# A nanobody against a Nitrospirota DUF4325 protein

The target, a DUF4325 domain-containing protein from a Nitrospirota bacterium: MDVRHITLFDLIGPVCSTAAAGRQINQMVQTLLNEGCSVKLDFHGVRLVTPSFYEAVVQDLYSVFQEDDLHPRFSLMNLPISFPRHPDITPP

The starting nanobody: QVQLQESGGGLVQAGGSLRLSCAASGSSVSNNITTWYRQAPGKQREWVATMLVDGVTNYASSVEGRFTLSRDNAKNTVYLQMNSLKPEDTAVYYCNLLAGVTQYWGQGTQVTVSS

A model of the two together, with the target as the first chain:
């Protein structure tokens, strides 16, 4: 219903790195999901995403929210070609 | 209430230096991502540099090597040291702080670099 479009480049710039930064984005995402929003993380302008950043962004999302609830409410857009791929942390 | 105040702008000769300050109240710079942007007349806002919560810094290619971010947690302030300034650095510089789900913006500080 309410969709929150988050442009990561505007927050971080072209390199999304570090677990600490990822945890701040995770906190934002969880807060918005708990408020009943859907969240789209937009990577337009981002050239590199480190595994530690993305792991932190998605930490606990799949255990805190039921999969059927999370799947339609959390999505990624405009992924850079170097986006890390890890089966356990990639959203459905 | 989170508020940001930029300062330190001014008129400077090419090759000179300025230090911009972004003083925050109502939220901590040490626990939040802080970003500098700039906007020149007739141009879109440009990302300049970001200080991540763990102190890692990330710079636009146009300023890397010339601009340096630092942070004074006791004063709750982030600094942008700008060296070797060029006329193309002329812009209004804005500070941004991400606190919770909200981005907070300052009013901006003018930097003018003359030849």
């Amino acid at each position: 219903m309410d969709v929150r479009h988050i442009t990561l480049f505007d927050l971080i710039g072209p390199v999304c790195s570090t677990a600490a930064a990822g945890r701040q984005i995770n906190q934002m995402v969880q807060t918005l999901l708990n408020e009943g929003c859907s969240v789209k993380l937009d990577f337009h302008g981002v050239r590199l995403v480190t595994p530690s950043f993305y792991e932190a962004v998605v930490q606990d999302l799949y255990s805190v929210f039921q999969e059927d609830d999370l799947h339609p409410r959390f999505s990624l857009m405009n992924l850079p070609i170097s986006f890390p791929r890890h089966p356990d942390i990639t959203p459905p | 209430q989170v508020q940001l105040q930029e300062s330190g702008g001014g008129l400077v000769q090419a090759g000179g230096s300025l230090r911009l300050s972004c003083a925050a109240s109502g939220s901590s710079v040490s626990n939040n991502i802080t970003t500098w942007y700039r906007q020149a007349p007739g141009k879109q806002r440009e990302w300049v540099a970001t200080m991540l919560v763990d102190g890692v810094t990330n710079y636009a290619s146009s300023v890397e090597g010339r601009f340096t971010l630092s942070r004074d947690n006791a004063k709750n302030t982030v600094y942008l040291q700008m060296n070797s300034l060029k006329p193309e650095d002329t812009a209004v510089y804005y500070c941004n702080l991400l606190a919770g789900v909200t981005q907070y913006w300052g009013q901006g500080t003018q930097v003018t670099v003359s030849s």

The site comprised a helical stretch of the target from Phe9 to Ile12, a loop from Gly13 to Thr18, a helix face from Ala20 to Leu32, and Arg4 on a strand. All three nanobody CDRs met it, along with framework residues Tyr37 and Trp47. Numbering is sequential along each chain, with no antibody scheme applied.

Nothing was assayed; every structure and effect on binding was predicted by a model. Each step was built on and compared with the incumbent, the best design so far.

## 1. Val53Thr

The binder's Val53, in CDR2, rested against target Ala20. With Val53Thr, the binder was predicted to bind about as tightly, and valine was kept. Threonine only grazed Ala20, Ala21 and Gln24, and binder Asp54 lost its hydrogen bond to Thr18. Its similar size and branching probably made it tolerable.

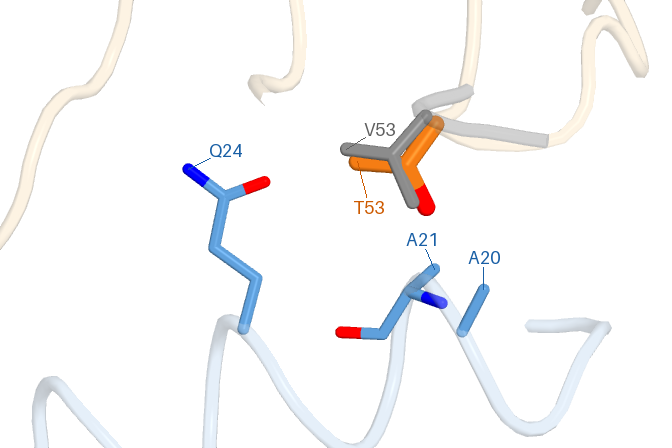
Val53Thr beside target Ala20, Ala21 and Gln24, with the old side chain gray, the new one orange and target residues blue. Throughout, dashed lines are the polar contacts of just the one model drawn; the description keeps to bonds found in a majority of the models.

## 2. Asp54Gln

Asp54, in CDR2, hydrogen-bonded to target Thr18 and lay against Thr18 and Ala20. Asp54Gln yielded a far looser binder in the prediction and was dropped. The variant could not be placed reliably. A longer, neutral side chain may fit poorly where the short carboxylate met the threonine.

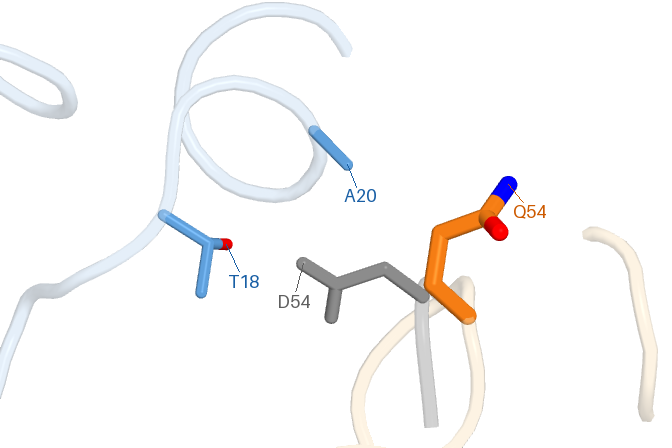
Asp54Gln with target Thr18 and Ala20.

## 3. Ile33Ala + Gly100Asn

Ile33, in CDR1, contacted target Ile12 and Gln24, its backbone hydrogen-bonding to the latter; Gly100, in CDR3, brushed Met28. Upon these replacements, the modelled complex formed far less readily, and both were discarded. No dependable pose emerged. Alanine would remove hydrophobic surface and asparagine might crowd the loop, but their effects could not be separated.

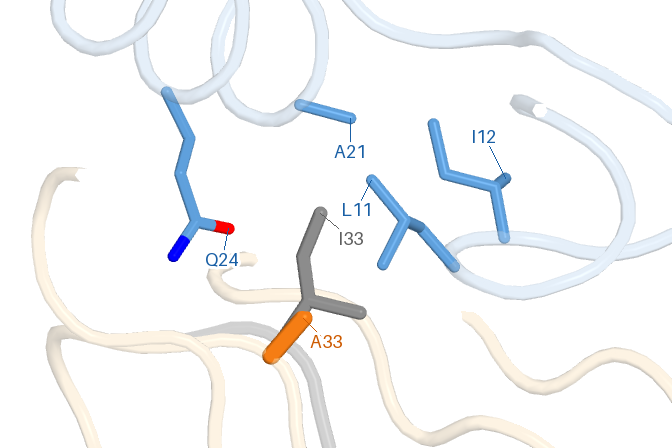
Ile33Ala among target Leu11, Ile12, Ala21 and Gln24.

## 4. Ile33Asn + Leu98His

Like Ile33, CDR3's Leu98 made a backbone hydrogen bond to target Gln24, while its side chain met Leu11 and Met28. With Ile33Asn + Leu98His, predicted binding was much weaker, and the incumbent stayed. The pose was uncertain, but both replacements put polar groups where aliphatic side chains had covered hydrophobic surface, a plausible cost.

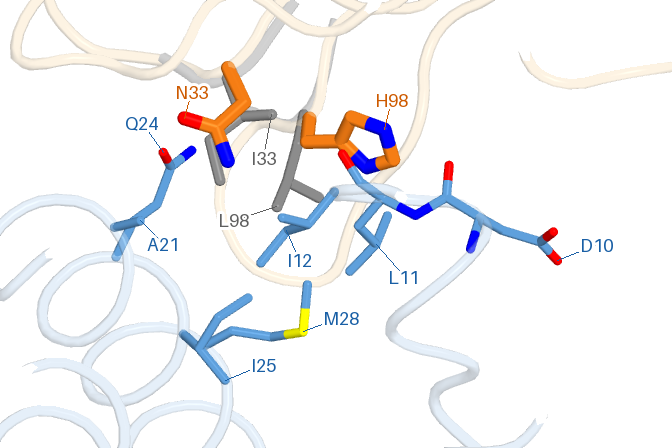
Ile33Asn + Leu98His laid onto the earlier design's pose, near target Leu11, Ile12, Gln24 and Met28.

## 5. Val101Arg

Val101, in CDR3, nestled against target Met28, Thr31 and Leu32, with a backbone hydrogen bond to Arg4. Val101Arg gave a much looser computed binder and was rejected. No trustworthy placement was found. A long cation probably suits this largely nonpolar patch poorly, especially with the target's own arginine nearby.

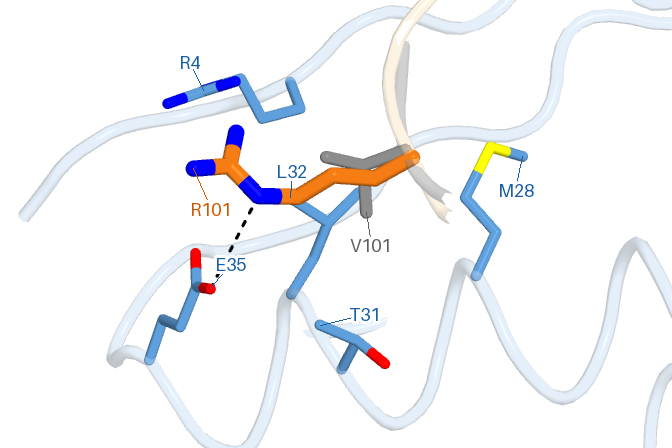
Val101Arg with target Arg4, Met28, Thr31, Leu32 and Glu35.

## 6. Gln103Arg

Gln103, in CDR3, lay against target Leu11. Upon Gln103Arg, the complex was predicted to form more readily, and this variant became the incumbent. Arginine kept the Leu11 contact and added a salt bridge to Asp10. Its aliphatic stem could cover the leucine while its charged tip reached the acid, which likely explains the gain.

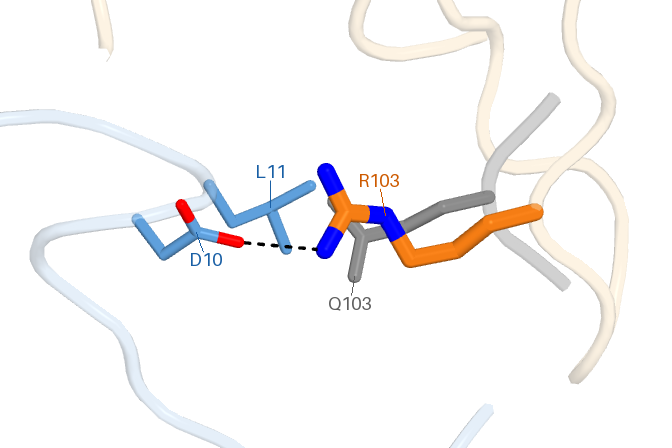
Gln103Arg beside target Asp10 and Leu11.

## 7. Asn32Ser

Asn32, in CDR1, hydrogen-bonded to target Gln24. With Asn32Ser, the binder appeared to bind far less tightly in the model, so asparagine stayed. Serine hardly reached Gln24, and neighboring Ile33 lost both its backbone bond to Gln24 and its contact with Ile12. The asparagine seems to help seat this whole stretch of CDR1.

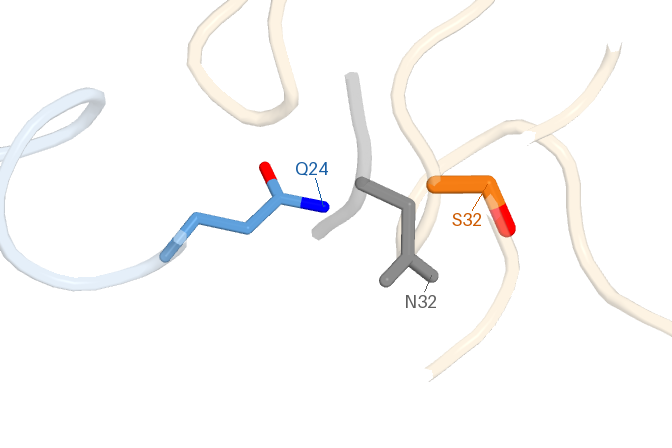
Asn32Ser next to target Gln24.

## 8. Ile33Val + Asp54Asn

The binder's Ile33 engaged target Ile12 and Gln24, and its Asp54 engaged Thr18 and Ala20. Ile33Val + Asp54Asn yielded a far looser predicted binder, and neither was retained. There was no reliable pose to inspect. Removing just a methyl group and a charge suggested that at least one position was exacting, without showing which.

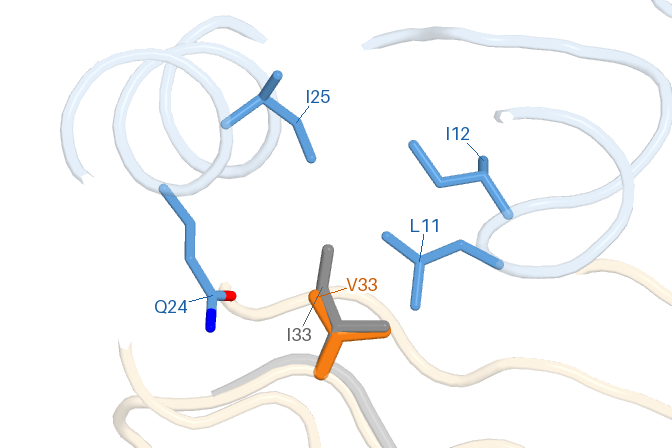
Ile33Val on the variant laid onto the earlier design's pose, with target Leu11, Ile12, Gln24 and Ile25.

## 9. Thr50Ile + Val53Met

In the incumbent, CDR2's Thr50 hydrogen-bonded to the target's Leu11 backbone and touched Ile12, while Val53 met Ala20. Upon these replacements, the computed complex formed much less readily, and the pair was set aside. Its geometry was unresolved. Isoleucine lacks the hydroxyl for that hydrogen bond and methionine needs more room than valine; either could have mattered.

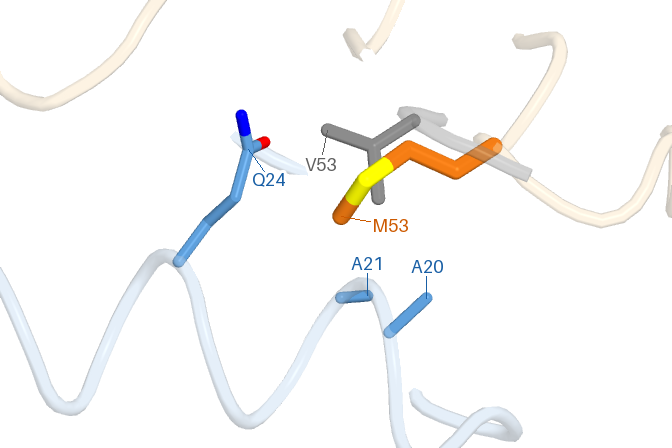
Val53Met near target Ala20, Ala21 and Gln24.

## 10. Leu52Phe + Arg103Gln

Leu52, in CDR2, sat against target Ile12 and Ala21; Arg103 paired with Asp10 and covered Leu11. With Leu52Phe + Arg103Gln, predicted binding fell sharply, leaving the incumbent in place. Phenylalanine kept leucine's partners, and glutamine kept Leu11 without the salt bridge. Binder Asn32 and Ile33 lost their hydrogen bonds to Gln24, and Val53 shifted from Ala20 to Gln24. The ring may have displaced its neighbors, although reversing step 6 presumably contributed too.

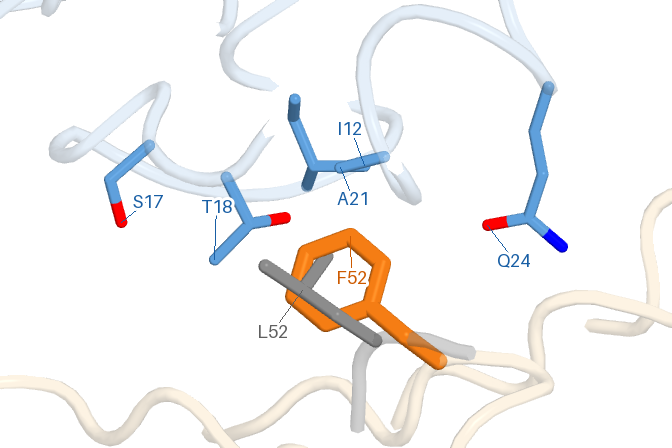
Leu52Phe among target Ile12, Ser17, Thr18, Ala21 and Gln24.

## 11. Asn58Asp

Asn58, in CDR2, hydrogen-bonded to the target backbone at Ile12 and Val15. Asn58Asp produced a much looser binder by prediction and was not kept. The model could not settle on a pose. Aspartate has nearly the same shape but lacks the amide donor, so it may have faced backbone carbonyls with a negative charge.

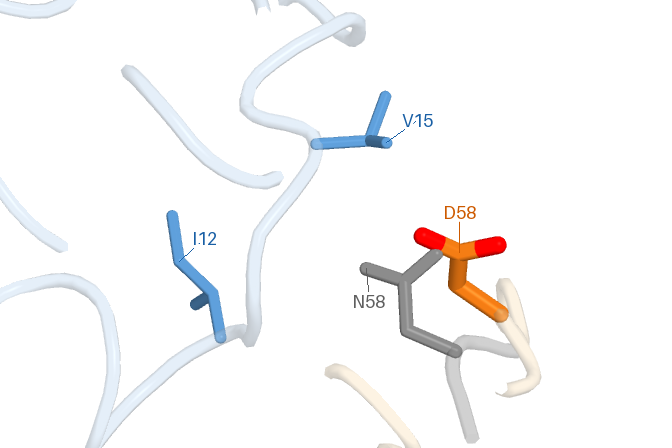
Asn58Asp beside target Ile12 and Val15.

## 12. Asn58Thr + Val101Thr

Here Asn58 bonded to the same target backbone, and Val101 contacted Met28, Thr31 and Leu32. Upon Asn58Thr + Val101Thr, the modelled complex formed far less readily, and both were dropped. Placement was again doubtful. Threonine might fall short of the backbone at 58 or bury a hydroxyl unfavorably at 101.

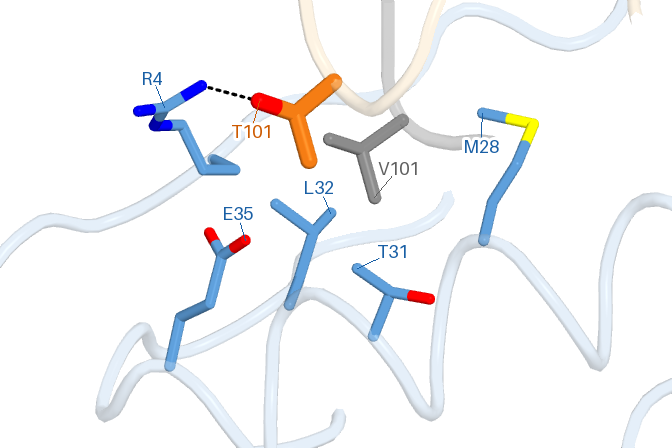
Val101Thr with target Arg4, Met28, Thr31, Leu32 and Glu35.

## 13. Asn32Gly + Gly100Arg

The binder's Asn32 bonded to target Gln24, while Gly100 skimmed Met28. With Asn32Gly + Gly100Arg, binding was predicted to be far weaker, and the incumbent stood. No credible pose resulted. Losing the amide at 32 could suffice, given step 7, so this said little about arginine at 100.

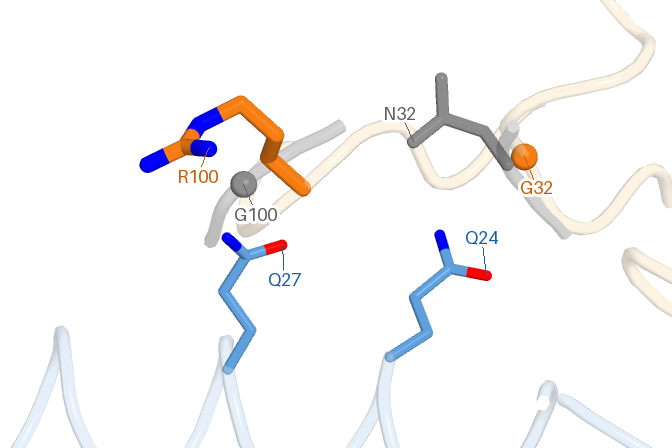
Asn32Gly + Gly100Arg near target Gln24 and Gln27.

## 14. Val53Phe

The incumbent's Val53 lay against Ala20 on the target helix. Val53Phe yielded a far looser computed binder and was rejected. It could not be positioned with confidence. With threonine tolerated and the methionine-containing variant disfavored, the simplest inference was that space here is limited.

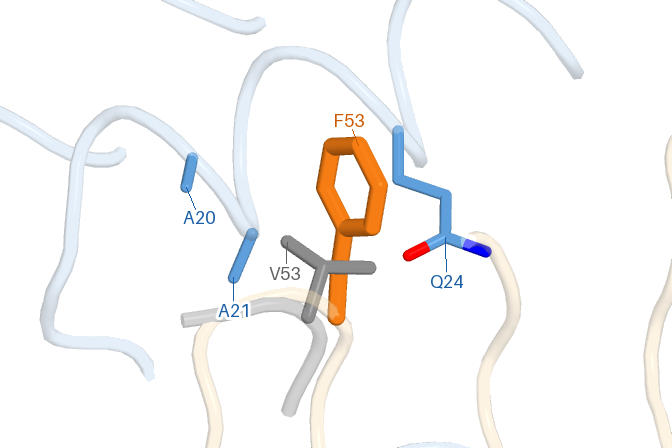
Val53Phe beside target Ala20, Ala21 and Gln24.

## 15. Val56His + Leu98His

Val56, in CDR2, touched target Thr18; Leu98 contacted Leu11, Gln24 and Met28. Upon these replacements, the complex was expected to form much less readily, and neither was carried forward. His56 still met Thr18. His98 kept Leu11 and the backbone bond to Gln24 but no longer nestled against Gln24 or Met28. The Asn32–Gln24 and Asp54–Thr18 hydrogen bonds and the Arg103–Asp10 salt bridge also disappeared. Poorer packing at 98 would fit step 4, although that histidine was never tried alone.

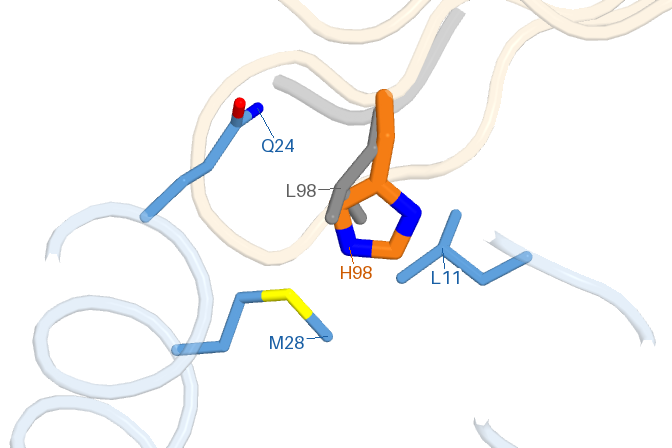
Leu98His with target Leu11, Gln24 and Met28.

## 16. Asn32Leu + Leu52Phe

Asn32 supplied a hydrogen bond to target Gln24, and Leu52 contacted Ile12 and Ala21. With Asn32Leu + Leu52Phe, the binder was predicted to bind far less tightly, and both were discarded. The pose was unreliable. Leucine's side chain cannot hydrogen-bond, and the ring may again have crowded its surroundings.

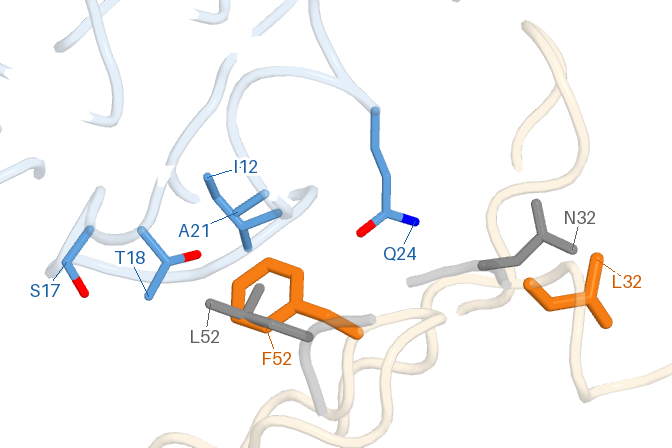
Asn32Leu + Leu52Phe among target Ile12, Ser17, Thr18, Ala21 and Gln24.

## 17. Thr50Ser + Gly100Ser

Thr50 bonded to the target's Leu11 backbone and touched Ile12, while Gly100 had only glancing contact with Met28. Thr50Ser + Gly100Ser yielded a tighter predicted binder, which became the incumbent. Ser50 preserved threonine's contacts, and Ser100 lightly touched Met28 and Thr31. Binder Arg103 exchanged its salt bridge for a hydrogen bond to the Asp10 backbone. These small changes did not clearly explain the gain, and neither serine could be credited alone.

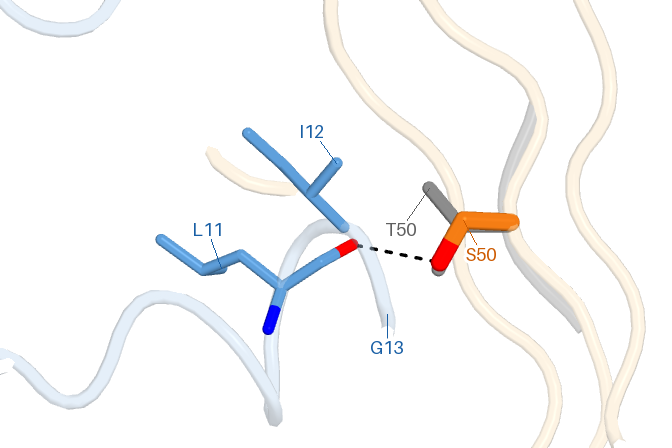
Thr50Ser beside target Leu11, Ile12 and Gly13.

## The final design and what the target wants

The best design overall carried Thr50Ser + Gly100Ser + Gln103Arg: QVQLQESGGGLVQAGGSLRLSCAASGSSVSNNITTWYRQAPGKQREWVASMLVDGVTNYASSVEGRFTLSRDNAKNTVYLQMNSLKPEDTAVYYCNLLASVTRYWGQGTQVTVSS

It was predicted to bind far better than the starting nanobody, although its modelled interface was only moderately confident.

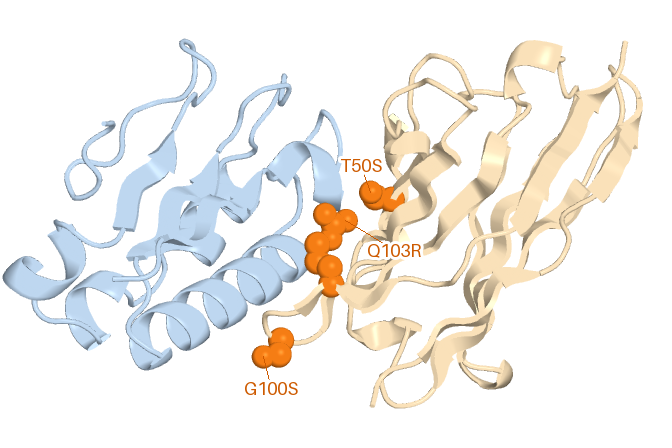
The final complex, target pale blue and binder pale orange, with side chains that differ from the start as orange spheres.

The predictions favor aliphatic side chains over the target's hydrophobic surface: binder Ile33 and Leu52 against Ile12, Leu98 against Leu11 and Met28, and Val101 against Met28, Thr31 and Leu32. Much of that evidence came from paired replacements. Position 53, facing Ala20, appears to need something compact, such as valine or threonine.

The favored polar contacts are specific. Target Gln24 takes hydrogen bonds from Asn32 and the backbones of Ile33 and Leu98, Thr18 pairs with Asp54, and the exposed backbone at Ile12 and Val15 suits the amide of Asn58. A small hydroxyl residue fits at 50, and serine at 100 was favored together with Ser50. Arginine is preferred over glutamine at 103, beside Asp10 and Leu11, though the final design did without the salt bridge. Binder Thr35, Tyr37 and Trp47 also held the target's Phe9 to Pro14 stretch, but were never varied.

The predictions argue against shortening Asn32, an aromatic ring at 53, glutamine at 54, an acid at 58 and arginine at 101. Less directly, they disfavor extra bulk at 52 and polar side chains at 33 and 98.